An arginine projects from a loop of the target, an HTH hxlR-type domain-containing protein from Alphaproteobacteria. Its side chain offers a partner two things: a charged tip to pair with and a hydrocarbon stem to lean on.

The target sequence: MEATPTNRMKDWKAQASDLSQCPVRQVLDHVSAKWPVLILMELEQGPVRFNALLRALPDISKRMLTQSLRNLERDGIVRREVFDTKPPSVCYSLTELGEGFLPHLLAMVDWAEKGMPHIAAARAAFDRA

The starting design, a 67-residue minibinder: SNKPYKRAIKNLKYFKKELKVVKEEYKAAKKSGKASKEELKAYRDEIKELKALIKLVEAKIARMEAQ

Structure prediction before any mutation:
Amino acid sequence: MEATPTNRMKDWKAQASDLSQCPVRQVLDHVSAKWPVLILMELEQGPVRFNALLRALPDISKRMLTQSLRNLERDGIVRREVFDTKPPSVCYSLTELGEGFLPHLLAMVDWAEKGMPHIAAARAAFDRA
Amino acid sequence: SNKPYKRAIKNLKYFKKELKVVKEEYKAAKKSGKASKEELKAYRDEIKELKALIKLVEAKIARMEAQ
């Protein structure tokens, strides 16, 4: 029996003594938050130094970048790598799990880009009513 | 499997590309006359870090190729 969106929601609700363990809610933390999404896109090509991430995302604070990377590392999506330069250089890269996640995330981004003119038109129509 | 070798080659390519970008940004910031002393130092420190990373990764690649 193939899982459908409706059946999947029922399964999760039936087991929901602690909704924080719901896969959908946990994944949404990564997708619904701007900074995790943008950070993962920056890591696609290889290891990126902390300061390079700050430059690539000029509107992120140092505190927010640090926390976002820590969360992604905790989830096993990003790897923190320390190179033995003097002083040590810290780089971040995608794990195998992160590399598997990124194509799905990029598909959602692509949908959003293509859909934005229609969303904007719908918002304008709604706001006029 | 040669995954560590392929990753080291990829890292080297990326760090060299990044070094080129940072050097160009430093030159532009210096030429503008608008960058603070601290901003220019940050660029110089970053260039130094990237050169050290490249040297470290080149040494790693050389060790892998000698095996």

That arginine is the target's R49, and the site around it includes P47, R55 and F83. Two binder helices face this surface. All structures and changes in binding described here come from computation, not from measurement.

## Step 1: E46D/L53F

Both swaps lie in the binder's second helix. E46 forms salt bridges with target R49 and R55, and L53 rests against target R49, F83, T85 and S89. Carrying E46D/L53F, the binder forms a predicted interaction far weaker than that of the starting design. No reliable bound structure emerges, and this step alone cannot separate the two swaps.

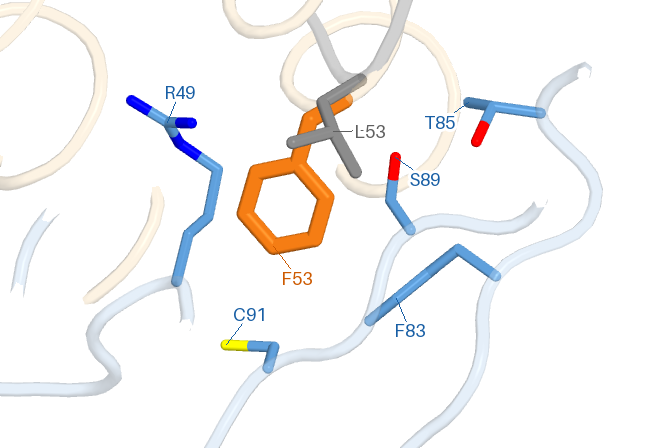
L53F, with the old side chain in gray, the new one in orange, and target R49, F83, T85 and S89 in blue. Here and below, any dashes link polar atoms that lie close in one sampled model; the text counts only contacts that most of the models share.

## Step 2: E46D/L53M

Binder E46 is again shortened beside the two target arginines, while L53 becomes methionine. The E46D/L53M change increases predicted affinity, and this design becomes the running best. D46 keeps both salt bridges, M53 touches target R49, F83 and S89, and binder K3 gains a salt bridge to target E96. Only position 53 differs from step 1, suggesting that a flexible chain fits where a rigid ring does not.

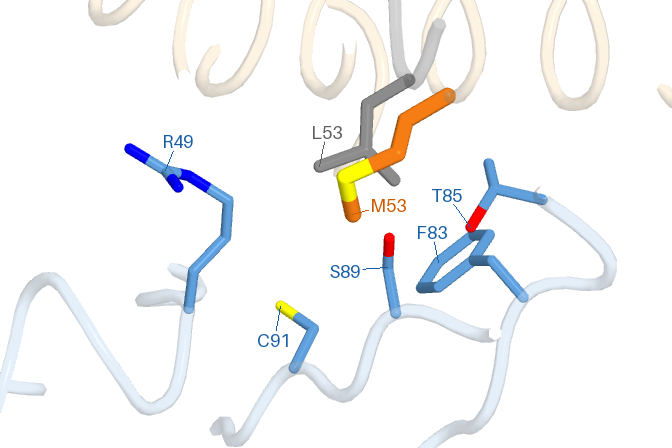
L53M among target R49, F83, T85 and S89.

## Step 3: N11Y

In the running best, N11 of the first helix hydrogen-bonds to target E81. Against that design, N11Y likely loses on computed binding. Tyrosine keeps the hydrogen bond and lies against target P47, E81 and F83, but binder F15 loses touch with P47. The added ring may disturb its neighbor's packing.

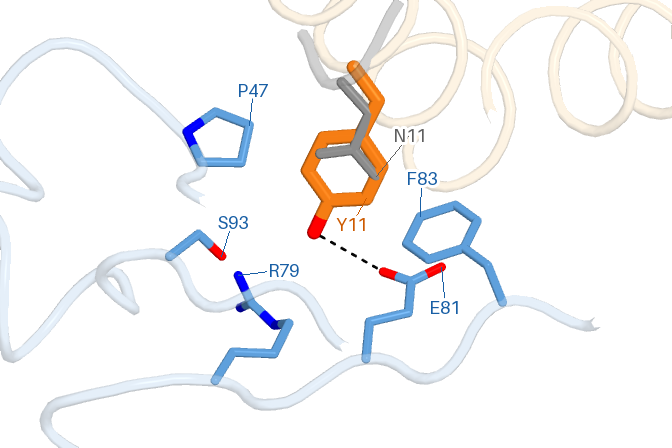
N11Y beside target P47, E81 and F83.

## Step 4: E25L/M53L

Binder E25, in the first helix, has no lasting target contact in the running best, while M53 touches target R49, F83 and S89. In the model, E25L/M53L tends to leave binding alone, and it is not kept. L25 finds no partner, and L53 adds target T85. Binder N11 and Y14 trade hydrogen bonds for packing contacts, changes that may cancel out.

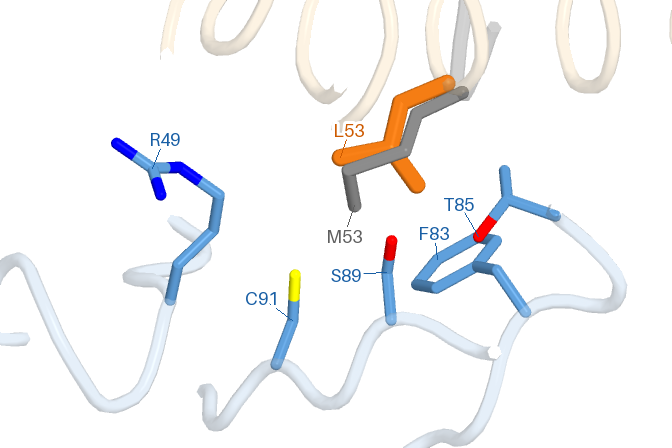
M53L among target R49, F83, T85 and S89.

## Step 5: E18D/K60R

Binder E18, in the first helix, pairs with target R49, and K60, in the second, has no steady partner. After E18D/K60R, the binder is expected to bind more loosely. D18 keeps the salt bridge and R60 adds one to target E81, so the contacts do not explain the loss.

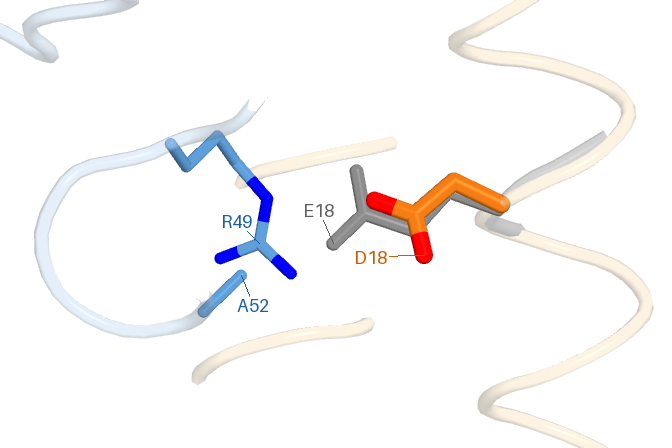
E18D near target R49 and A52.

## Step 6: M53L

Binder M53, lying on target R49, F83 and S89, now returns to leucine by itself. M53L has an essentially neutral influence on predicted binding, and methionine stays. Leucine covers the same residues plus T85, so either aliphatic chain seems to serve. This variant differs from the start only by E46D, which makes that swap the likely source of the gain in step 2.

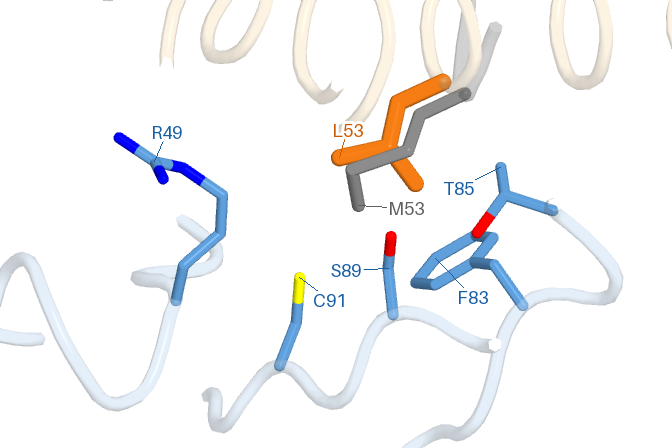
M53L with target R49, F83, T85 and S89.

## Step 7: N11L

This swap removes the binder amide that hydrogen-bonds to target E81. Carrying N11L, the binder forms a modelled interaction weaker than that of the running best. Leucine touches target P47 but cannot make the hydrogen bond. Binder K3 and K10 also lose salt bridges to target E96 and E99, and binder R7 no longer rests on target R79, so N11 may help position this end of the helix.

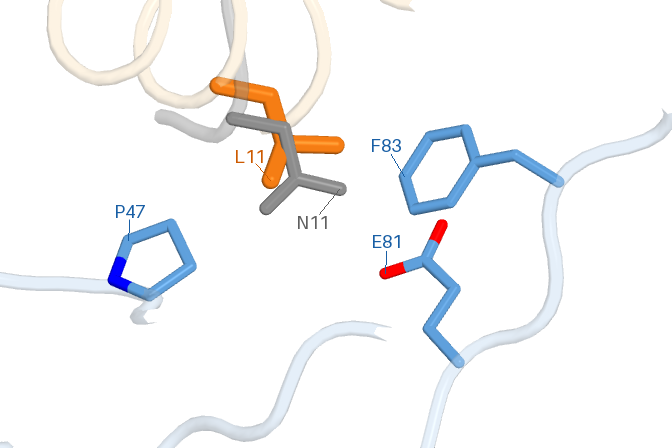
N11L beside target P47, E81 and F83.

## Step 8: R7F

Binder R7, in the first helix, lies against target R79, although both are positively charged. The R7F change sharply decreases predicted affinity. Phenylalanine still touches R79 and removes the apparent repulsion, so the contacts leave the loss unexplained. Arginines can stack on one another while remaining hydrated, an arrangement that a phenyl ring may imitate poorly.

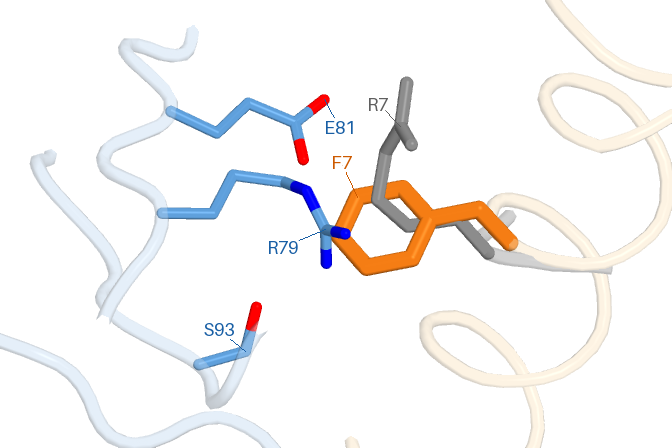
R7F near target R79, E81 and S93.

## Step 9: M53W/L56N

Binder M53 meets target R49, F83 and S89, and L56, a turn further along, covers target F83, D84 and T85. Against the running best, M53W/L56N likely loses heavily on predicted binding. The model finds no dependable placement for the binder. Tryptophan may be too bulky, asparagine too polar, or both.

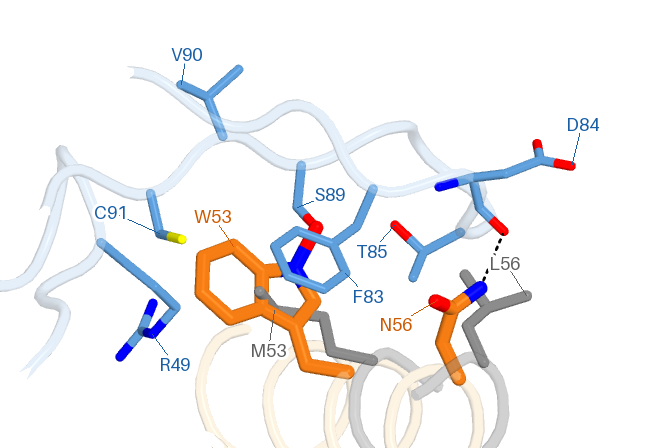
M53W/L56N with target R49, F83, D84, T85 and S89.

## Step 10: K3L/E18R

Binder K3 and E18 form salt bridges with target E96 and R49, respectively. Consider K3L/E18R, which is predicted to worsen binding greatly. The bound arrangement becomes uncertain. Neither salt bridge can survive these swaps, and R18 would probably repel target R49, though each swap's share is unknown.

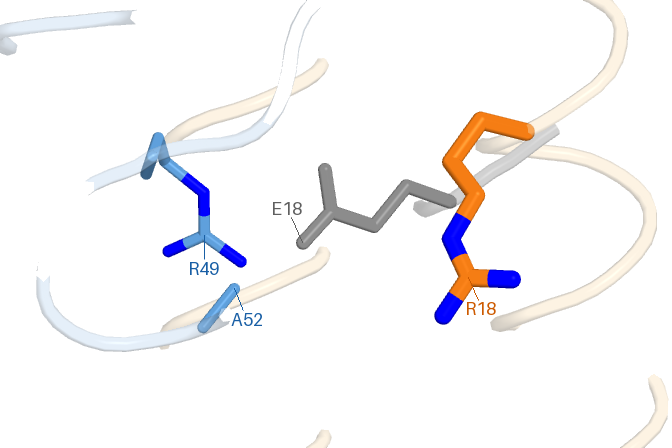
E18R near target R49 and A52.

## Step 11: E18M/A52Y

Binder E18 pairs with target R49, while binder A52, in the second helix, sits against target T85. After E18M/A52Y, the binder is expected to bind far more loosely. No trustworthy complex is obtained. The lost negative charge could be responsible, as could a large ring in the space of a methyl group.

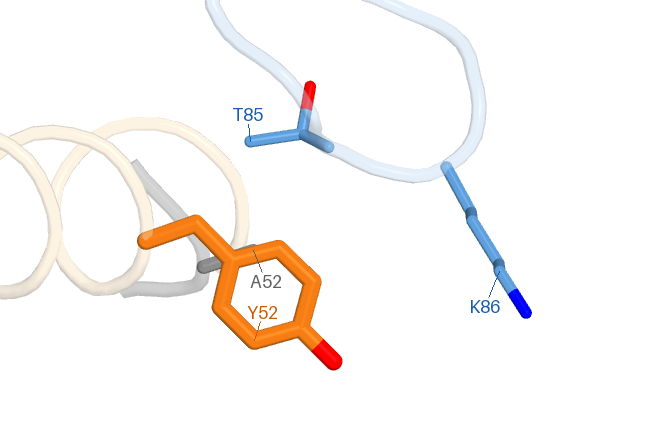
Binder A52Y beside target T85 and K86.

## Step 12: R7G

Here the binder side chain that rests on target R79 is removed altogether. R7G disfavors binding in the model. Glycine makes no lasting contact and may also loosen the helix. Together with step 8, this suggests that the arginine contributes more than its like charge costs.

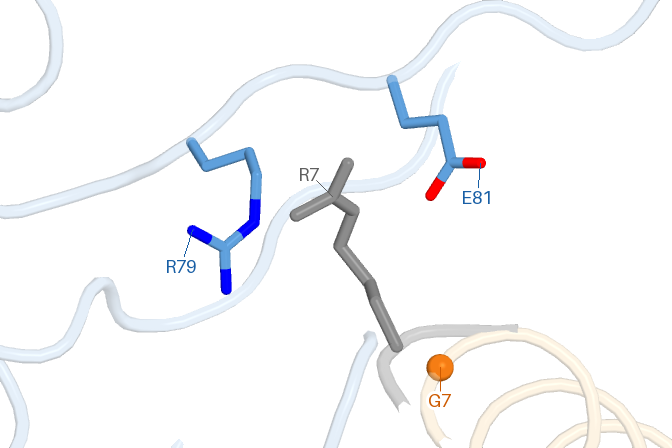
R7G near target R79 and E81.

## Step 13: L50I/L56P

In the binder's second helix, L50 leans on target R49, and L56 on target F83, D84 and T85. Carrying L50I/L56P, the binder forms a weaker predicted interaction than the running best does. I50 still reaches R49, whereas P56 holds none of the old contacts. Lost packing and proline's tendency to distort helices are plausible causes, but neither swap is tested alone.

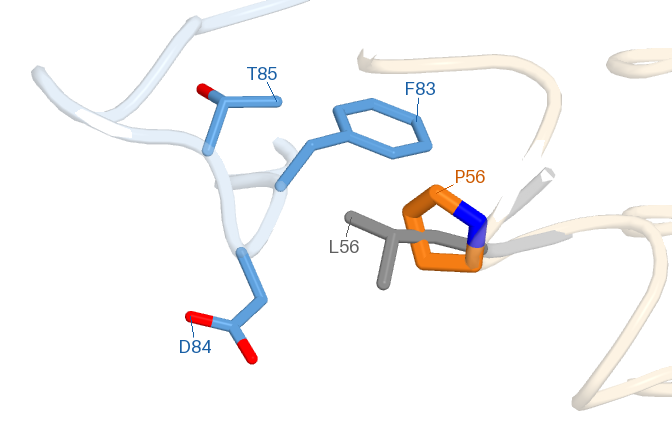
L56P beside target F83, D84 and T85.

## Step 14: Y14A/E18D

Binder Y14, in the first helix, lies across target Q45, G46 and P47 and hydrogen-bonds to the Q45 backbone. Binder E18 pairs with target R49. The Y14A/E18D change increases computed affinity, and both swaps join the running best.

A14 touches only P47, and binder F15 loses its contact there, but D18 now bridges both target R49 and R55. Binder E25 also pairs with R55, and binder D46 gains a hydrogen bond to target N51. Shorter side chains may let the helix settle nearer the arginines. E18D was part of a losing pair in step 5, so any benefit it brings may depend on its companion.

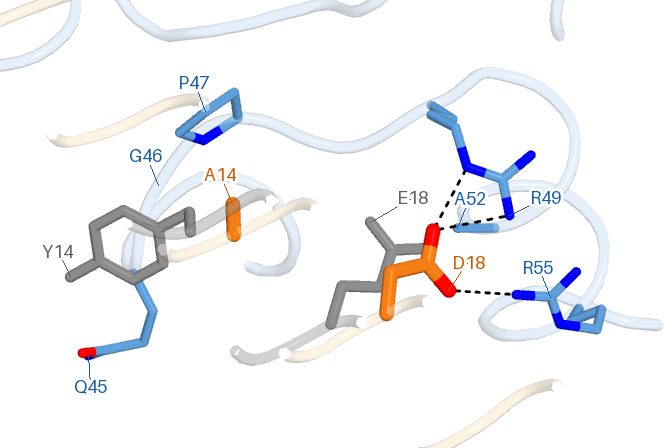
Y14A/E18D with target Q45, G46, P47, R49 and R55.

## Step 15: V22Y/M53D

Binder V22, in the first helix, only grazes target R49 and R55, while M53 lies on target R49, F83 and S89. Against the new running best, V22Y/M53D loses on predicted binding by a wide margin. The model cannot place the binder with confidence. Aspartate would probably bury a charge against F83, and tyrosine might crowd the arginines.

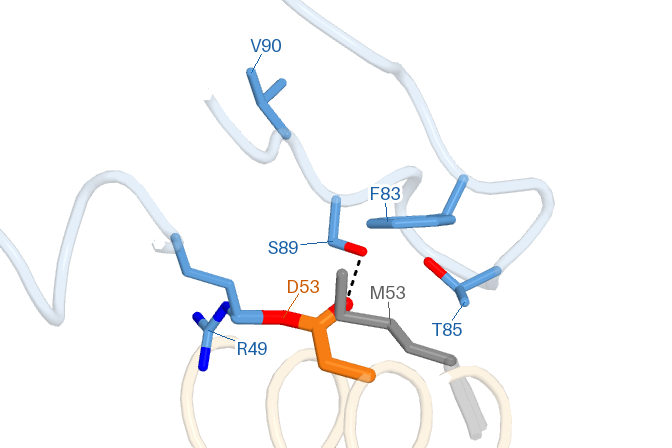
M53D among target R49, F83, T85 and S89.

## Step 16: N11Y

Binder N11 still hydrogen-bonds to target E81, now with the small A14 a turn away. Consider N11Y in this setting, where it again tends to worsen modelled binding. Tyrosine retains the hydrogen bond and touches target P47, E81, F83 and C91. With no contact lost elsewhere, the cause is unclear, and the disturbance of F15 in step 3 cannot be the whole explanation.

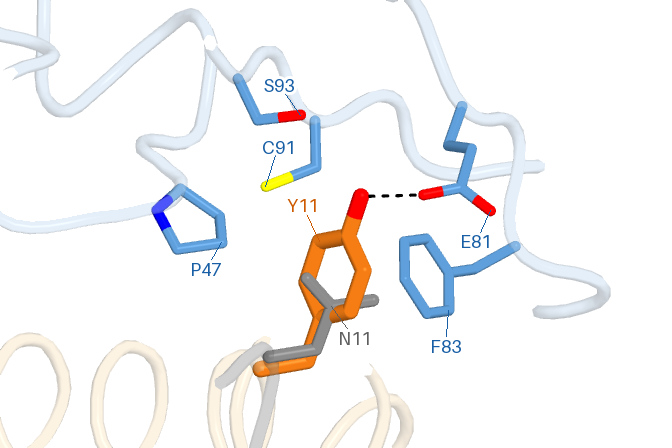
N11Y beside target P47, E81, F83 and C91.

## Step 17: E25L

Since step 14, binder E25 has formed a salt bridge with target R55. After E25L, the binder is predicted to bind tighter, and this becomes the running best. Leucine rests against R55, while binder K10 loses its salt bridge to target E99. With binder D18 and D46 already meeting the charge of R55, nonpolar cover may be worth more than a third acid. In step 4, L25 made no steady contact, which may explain why no gain appeared there.

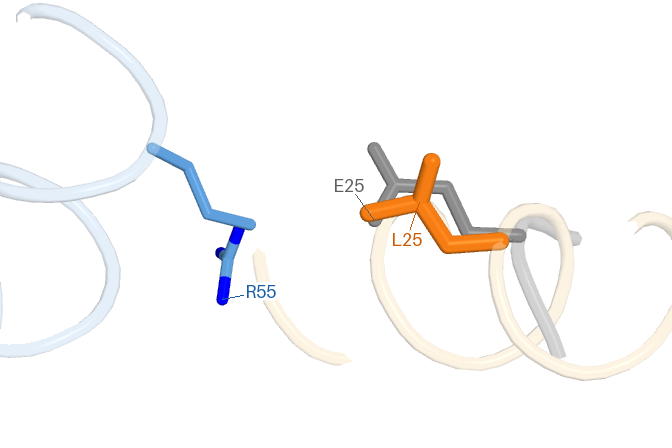
E25L beside target R55.

## Step 18: A14Y/F15K

Binder A14 touches target P47, and its neighbor F15 lies against target R49, F83 and C91. A14Y/F15K strongly disfavors predicted binding. No reliable bound structure results. Lysine would replace aromatic packing with a positive charge near R49, and the restored tyrosine may undo the fit reached in step 14.

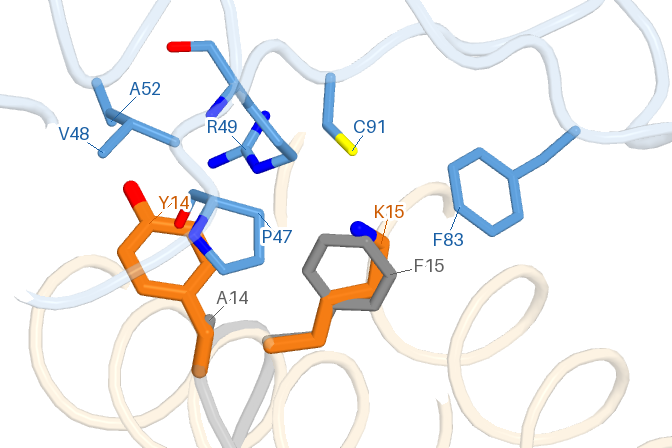
A14Y/F15K laid onto the earlier design's pose, with target P47, R49, F83 and C91.

## Step 19: F15I

The binder ring that meets target R49, F83 and C91 gives way to a smaller, branched hydrocarbon. Carrying F15I, the binder forms a computed interaction far weaker than that of the running best. Isoleucine reaches only F83, and a new contact between binder N11 and target P47 does not compensate. The position appears to need the reach and flat face of the ring as well as its nonpolar character.

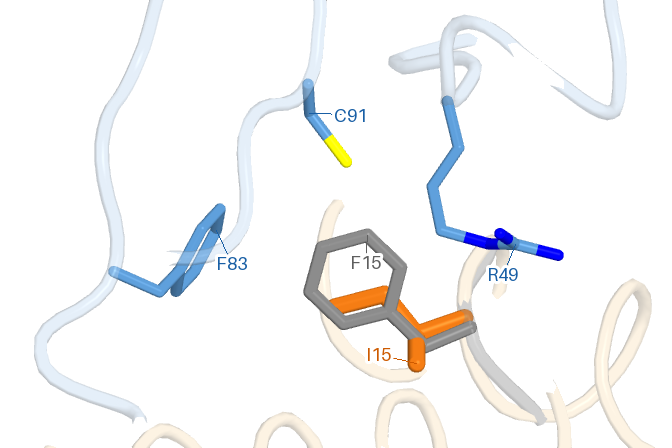
F15I among target R49, F83 and C91.

## What the target wants

The best design overall comes from step 17. It carries Y14A/E18D/E25L/D46 in place of E46/L53M, and is predicted to bind far better than the start, through a confidently modelled interface.

Its sequence: SNKPYKRAIKNLKAFKKDLKVVKELYKAAKKSGKASKEELKAYRDDIKELKAMIKLVEAKIARMEAQ

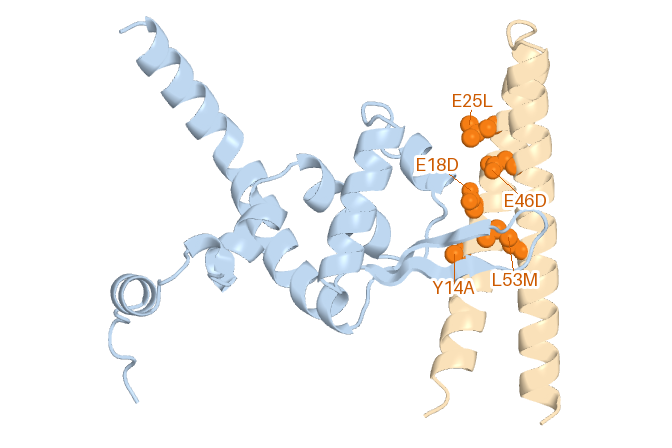
The final complex, with the target in pale blue, the binder in pale orange, and side chains that differ from the start as orange spheres.

The predictions favor a binder that surrounds target R49 and R55 with both acids and nonpolar side chains. Binder D18 and D46 each bridge the two arginines, and binder E49 pairs with R49 while hydrogen-bonding to target S89. Binder L50 and L25 lie against R49 and R55, respectively.

Around target F83, they favor a hydrophobic cluster on the binder: phenylalanine at 15, methionine or leucine at 53, and L56 and V57 alongside. Earlier in the first helix, they favor arginine at 7 against target R79, a compact asparagine at 11 for target E81, and alanine at 14 when combined with D18.

The predictions argue against a bulky ring at binder position 53 and against the replacements tried for R7, N11 and F15, even those that add contacts or relieve an apparent charge clash. Removing the acid at 18, putting tyrosine at 22 or 52, charging 53, and placing asparagine or proline at 56 also look unfavorable, although that evidence comes only from paired swaps.